Fitting a nanobody to an Aquimarina guanylyltransferase

The surface this nanobody covers is made of a helix with exposed acidic side chains, a neighboring strand, and a short helix that runs into a tyrosine-bearing loop. It belongs to a probable molybdenum cofactor guanylyltransferase from Aquimarina. Every structure and binding effect here comes from computer prediction, with nothing measured in a lab.

The target sequence: MSTDNSTYSLILLAGGNSERMGEDKALKLLKGKTFIDHILEASEEITDHQMIISDHLNHHKRYEYVLPDLIKNKGPLGGIYTGLYHSKTKVNFVVSCDTPFINKKVFESLLLHNNPNYEVIHYKNNPLIGIYKKELSNFLHQTIVEDKLSVRKALSQVKTKTIHNKHLNQYVKNINTPEQFTNALKNY

The starting nanobody, 124 residues long: QVQLVESGGGLVQAGGSLRLSCAASRRISRIKAVAWFRQAPGKEREFVAKIALSYGILTYGDSVKGRFTISRDNAEYLVYLQMDSLKPEDTAVYYCAAGPSRYKSTSESVFDYWGQGTQVTVSS

Computed backbone of the complex, before any changes:
Amino acid sequence: MSTDNSTYSLILLAGGNSERMGEDKALKLLKGKTFIDHILEASEEITDHQMIISDHLNHHKRYEYVLPDLIKNKGPLGGIYTGLYHSKTKVNFVVSCDTPFINKKVFESLLLHNNPNYEVIHYKNNPLIGIYKKELSNFLHQTIVEDKLSVRKALSQVKTKTIHNKHLNQYVKNINTPEQFTNALKNY
Amino acid sequence: QVQLVESGGGLVQAGGSLRLSCAASRRISRIKAVAWFRQAPGKEREFVAKIALSYGILTYGDSVKGRFTISRDNAEYLVYLQMDSLKPEDTAVYYCAAGPSRYKSTSESVFDYWGQGTQVTVSS
């Protein structure tokens, strides 16, 4: 598949609060590379426009293009809004740093289902693996200033499609605990 | 094999200018950042300048900031180093290097591809 690297953007959500865990999951190493590294590498043949949304100073020090949340403490919707606000492209991939095994095939699967009828196309049960259109920027802004922070509820109010491909399940696994990390490595 | 080819080196008097060019094989579509390094005789290789291509972010070494300008020509896939107000201490072999754009680090280790170098000599 030939893609124009200037047609799409990646919005990588890496600003999660780790207070209860005491460590920065986004910089956790998997085979010598951070979760952020893995996700950026997976997207690099799809887009040159990769932005990391995070308020963490260590992310800013390590990575070239990191953007702070425009509106603080608004969860994943706040990060998505920040990315869409800065983006110059209509089609934007949103990926959480929780999914370090993501690969090019996941992005291609999302693109296969992209069309004008949907404002969001996301992987089943994981709205933080998806395509979000820039036109949602104003809606998300309104939603987060009203403190309506549920991703599920916000997406129910816009034209949303879910997709699924069982052959991609291994690439969309969330890694949130040391046990999940260890189990994922065994299957790797 | 990916090749980077530097050109534009030569002899110039102190206070003068040169422009170096870096050309890359089109087979390296994953190249997102280009940097210049230099090595004077008996010294370690030092960072000169970097451009992160997708957003045009520029980084300069302290010794060249304000005198050197890195830029690119999108139509020709060329990266330039414009060197103004040259000093004898700028005398070195200049290397073009390429790699991912995601890191702020200017360490040699983050660049995967290297040219063979071009000599710049600044006479007093």

Numbering runs sequentially along each chain, with no antibody scheme. At the start, the binder's CDR1 meets the target's E44 and D48, CDR2 lies along D48 to Q50 and reaches E64 and Y65, and CDR3 spans D37 to E41 and H60 to E64. Each mutant is built on the best design so far, the baseline, and compared with it.

Following R102->K + Y103->H + K104->R, the target is predicted to be bound far worse than by the baseline. In the baseline's CDR3, R102 forms salt bridges with the target's D37 and E41, Y103 hydrogen-bonds to D37, and K104 hydrogen-bonds to the backbone of H60 and R62. The mutant has no reliable docked position. Keeping the charges and a ring is apparently not enough, though no single substitution can be blamed.

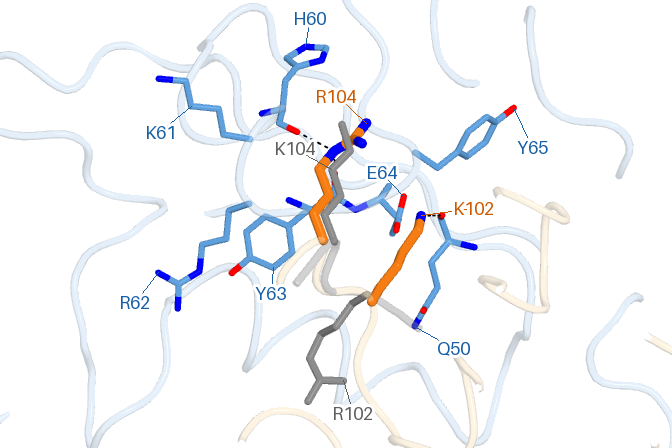
R102->K and K104->R beside target residues H60 to Y65, with old side chains gray, new ones orange and the target's residues blue. Here and below, any dashes link polar atoms that lie close in one sampled model; the text counts only contacts that most of the models share.

Predicted binding after Y103->N alone is sharply reduced. The tyrosine packs against the target's D37 and Y63 as well as making its hydrogen bond, and with asparagine the model cannot settle on a complex. Asparagine can donate a hydrogen bond too, but probably lacks the reach and broad packing surface.

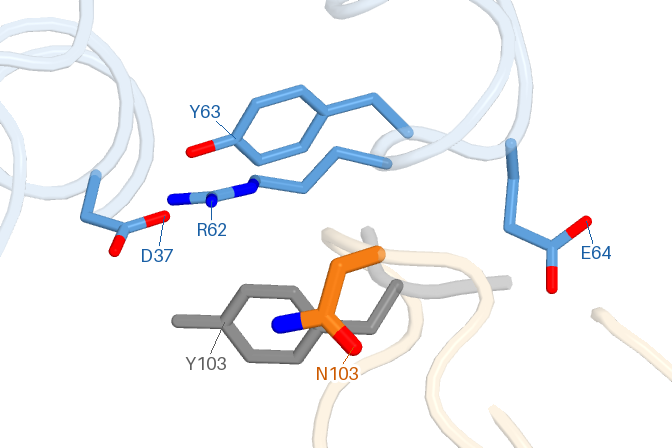
Y103->N near the target's D37, R62 and Y63.

With A52->S + S101->T + Y103->Q, modelled binding appears greatly diminished. A52 in CDR2 and S101 in CDR3 only graze the target's E64, and the mutant's placement is too uncertain to read new contacts. Losing the tyrosine is a plausible cause, given the asparagine result, but the other substitutions may contribute.

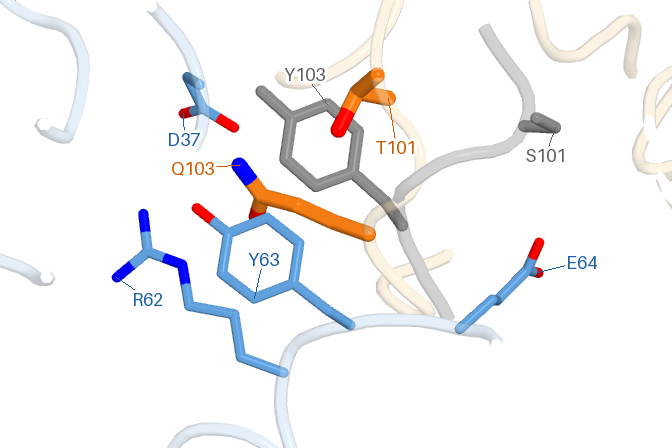
Y103->Q and S101->T with the target's D37, Y63 and E64.

Following I57->S, the target should be bound about as well as before. This CDR2 isoleucine rests on the target's E64, whereas serine just brushes Y65. Meanwhile, the binder's K32 gains packing on E44, and K104 on H60. The isoleucine's contact seems dispensable, but with no overall gain the baseline stays.

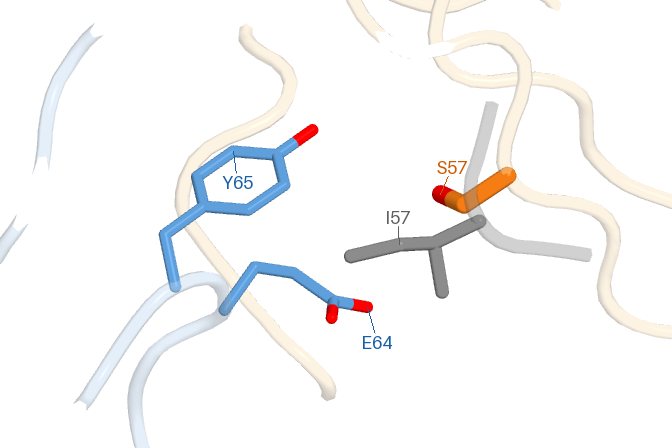
I57->S beside the target's E64 and Y65.

Computed binding after S101->M is reduced. Serine's faint touch on the target's E64 disappears, and methionine finds no lasting partner. So small a change in contacts does not explain the drop.

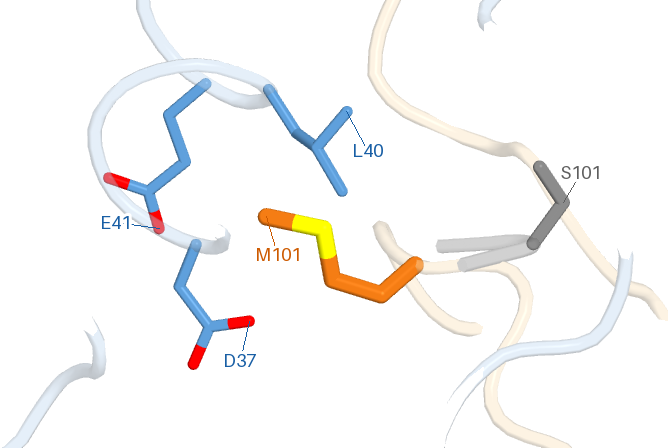
S101->M with the target's D37, L40 and E41.

In the presence of S101->V, binding also appears diminished in the model. Valine makes no steady contact either, and other residues shift. The binder's R102 loses its packing on L40 and E41 and gains a hydrogen bond to Q50, K32 moves its packing from D48 to E44, and A52 settles against E64. Position 101 may matter mainly through how it sets up the neighboring CDR3 residues.

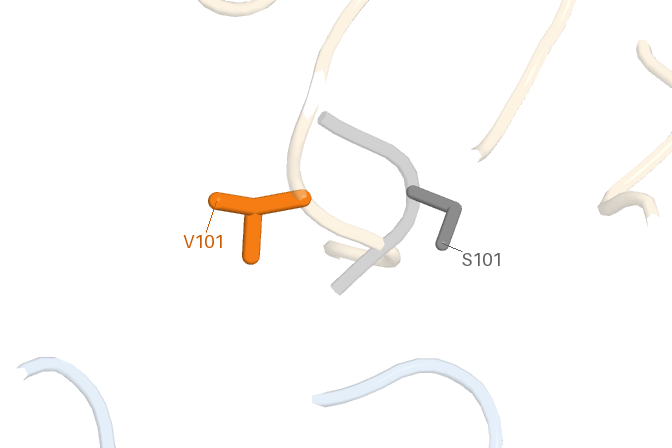
S101->V, with no target residue close enough to be drawn.

Following K32->Y + K50->N + S54->N, the target is expected to be bound much more weakly. The baseline's K32 in CDR1 and K50 in CDR2 form salt bridges with the target's D48 and E64, respectively, while S54 hydrogen-bonds to the D48 backbone. No dependable complex emerges for the mutant. Removing positive charges that face an acidic surface could account for this, although their share cannot be separated from the serine's.

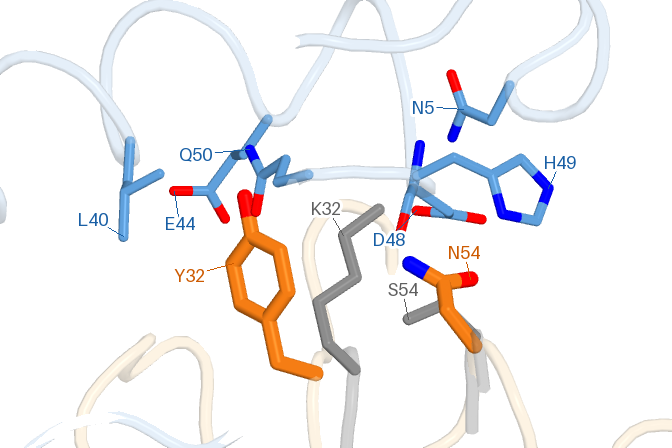
K32->Y and S54->N in superimposed models, near the target's E44, D48 and H49.

Predicted binding after S54->A + Y55->T + R102->P falls steeply. In the baseline, Y55 of CDR2 lies against the target's H49 and Y65 and hydrogen-bonds to the Q50 backbone, and R102 makes a backbone-to-backbone hydrogen bond with E64. The mutant cannot be placed with confidence. Alanine has no hydroxyl, threonine has no ring and proline has no backbone NH, so any of them could be costly.

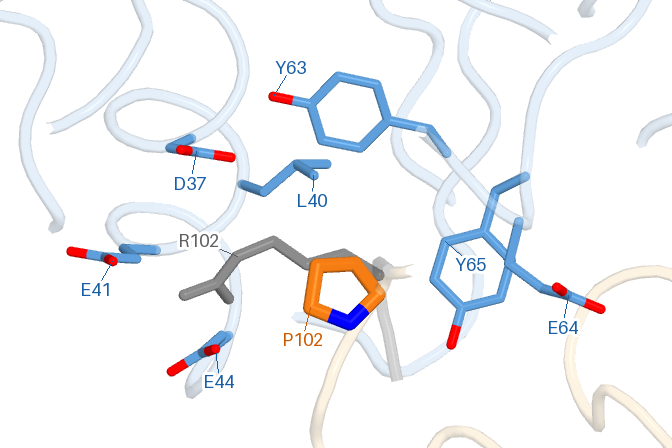
R102->P among the target's D37, L40, E41 and E64.

With R30->S + Y55->A + K104->T, modelled binding appears much weaker. The baseline's R30 in CDR1 packs on the target's E44, Y55 on H49 and Y65, and K104 on Y63 and E64. The mutant's docking is unresolved. Shortening a side chain in every CDR probably gives up too much contact at once.

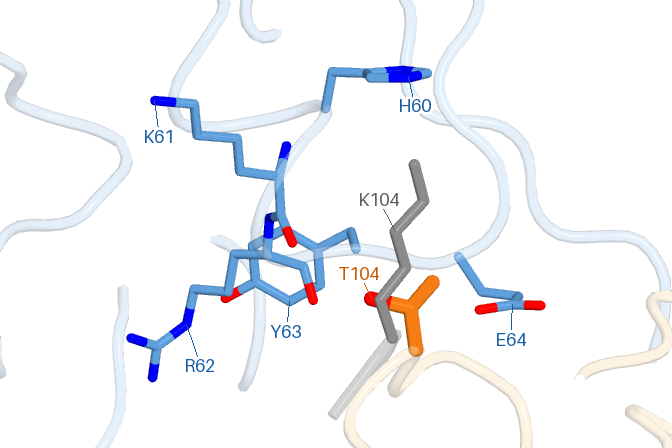
K104->T in superimposed models, beside target residues H60 to E64.

Following R102->D, the target is predicted to be bound far less well. Arginine pairs with the target's D37 and E41 and packs on L40 and Y63, while the aspartate mutant finds no convincing fit. A short, negative side chain would likely be repelled by those acids and leave the hydrophobic surface uncovered.

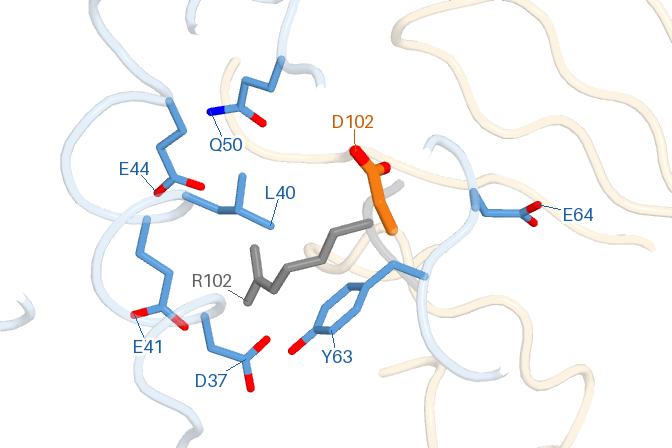
R102->D near the target's D37, L40, E41 and Y63.

Computed binding after Y55->R + I57->E + R102->S is reduced. R55 keeps the hydrogen bond to the target's Q50 backbone and the packing on Y65, but not that on H49. E57 hydrogen-bonds to Y65 while sitting close to the like-charged E64. S102 retains only the backbone bond with E64, and the binder's S54 loses its bond to D48. Lost packing, lost salt bridges and repulsion may all play a part.

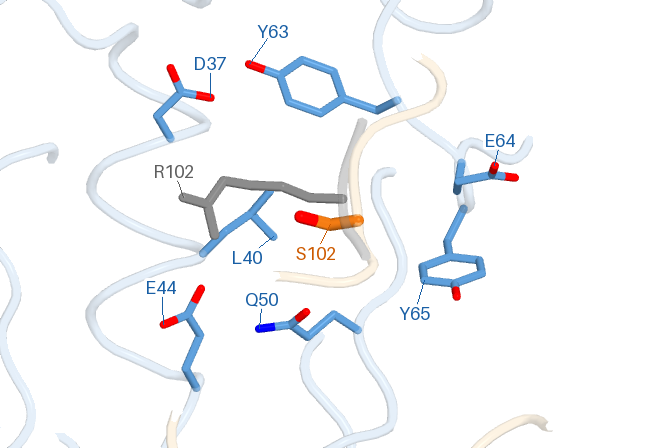
R102->S with the target's D37, L40, Y63 and E64.

In the presence of S101->Y, predicted binding appears severely diminished. In place of serine's light contact with the target's E64, there is no trustworthy complex to inspect. Methionine, valine and tyrosine are all larger and more hydrophobic than serine, which suggests that this spot in the loop suits a small, polar residue.

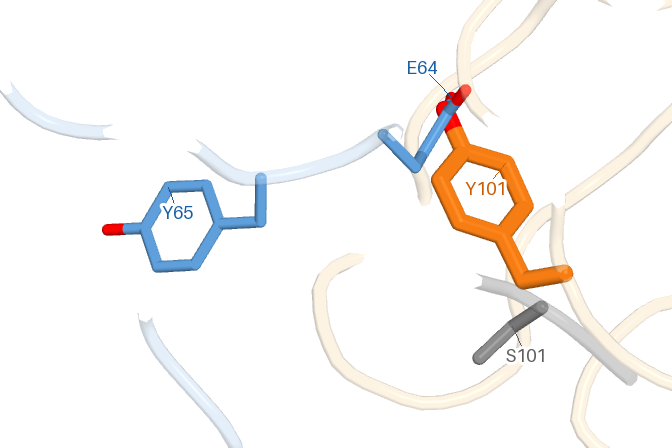
S101->Y in superimposed models, near the target's E64 and Y65.

Following Y103->L, the target is expected to be bound worse than by the baseline. Leucine still packs on the target's Y63 and adds R62, but loses all contact with D37. The binder's R102 lets go of E41 in favor of Q50, and K32 stops packing on D48. Leucine costs less than asparagine did, suggesting that hydrophobic packing does part of tyrosine's job and reaching D37 does the rest.

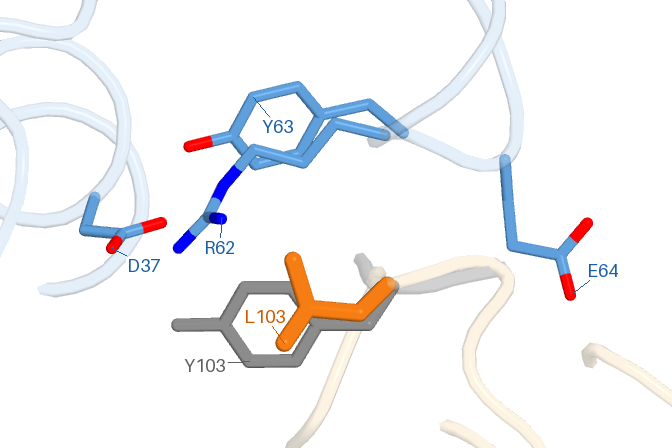
Y103->L between the target's D37, R62 and Y63.

Predicted binding after R102->W is improved. Arginine's salt bridges with the target's D37 and E41 are gone, but tryptophan keeps the packing on L40, E41 and Y63, extends it to E44 and Q50, and preserves the backbone bond with E64. Elsewhere, K32 and S54 of the binder lose their packing on D48. The broad indole ring seems to gain more by covering this patch than arginine gains from its charge, perhaps because exposed salt bridges compete with water. This mutant becomes the baseline.

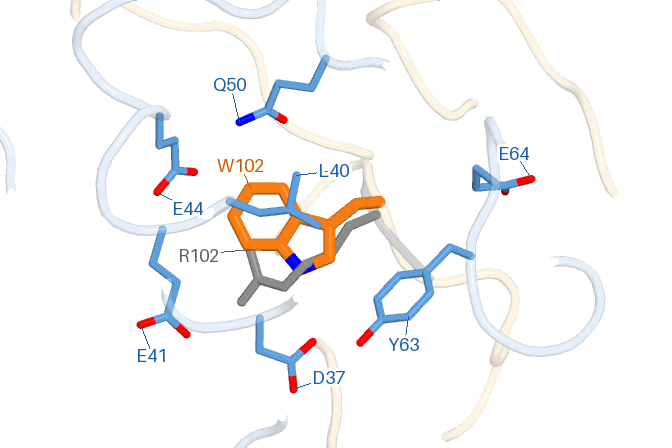
R102->W among the target's L40, E41, E44, Q50 and Y63.

With I31->N + A52->G + V110->Y added to that baseline, modelled binding appears enhanced. I31 in CDR1 has no steady contact, whereas N31 hydrogen-bonds to the backbone of the target's E44 and T47 and packs on D48. G52 gives up alanine's slight touch on E64, and Y110 in CDR3 just reaches R62, where valine has no lasting contact. The binder's R30 also gains packing on D48, and S54 a hydrogen bond to H49. The asparagine's amide offers the most visible explanation, but it was never tested alone. All three substitutions are kept.

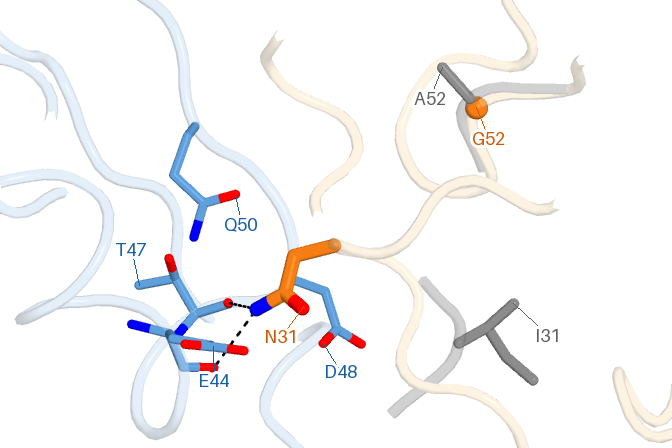
I31->N and A52->G in superimposed models, near the target's E44, T47 and D48.

The best design is therefore I31->N + A52->G + R102->W + V110->Y. It is predicted to bind far better than the starting nanobody, with a confidently modelled interface.

Its sequence: QVQLVESGGGLVQAGGSLRLSCAASRRISRNKAVAWFRQAPGKEREFVAKIGLSYGILTYGDSVKGRFTISRDNAEYLVYLQMDSLKPEDTAVYYCAAGPSWYKSTSESYFDYWGQGTQVTVSS

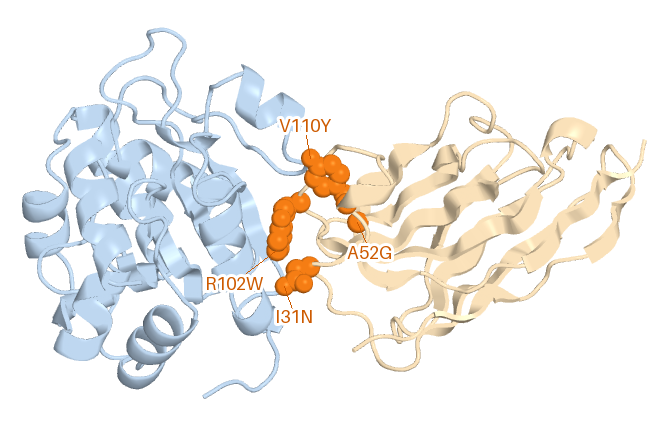
The final complex, with the target pale blue, the binder pale orange and the side chains that differ from the start as orange spheres.

The predictions favor an interface centered on CDR3. Binder position 102 does best with a large, flat side chain covering the target's L40, E41, E44, Q50 and Y63, and a backbone that can bond to E64. Position 103 favors tyrosine, which both packs on Y63 and hydrogen-bonds to D37. Position 101 is best left as a small serine, while 57 tolerates either isoleucine or serine.

Around that center, the favored design uses N31 and S54 to hydrogen-bond to the target's backbone between E44 and D48, and lays Y55 across H49, Q50 and Y65. Its lysines supply salt bridges from K32 to E44 and from K50 to E64, and backbone bonds from K104 to H60 and R62. These positions were changed only in groups, so their individual needs are less certain. The models argue against bulk at 101, aspartate at 102, losing the tyrosine at 103, and stripping several contact side chains at once. Acidic as this surface is, they reward covering its central patch over matching its every charge.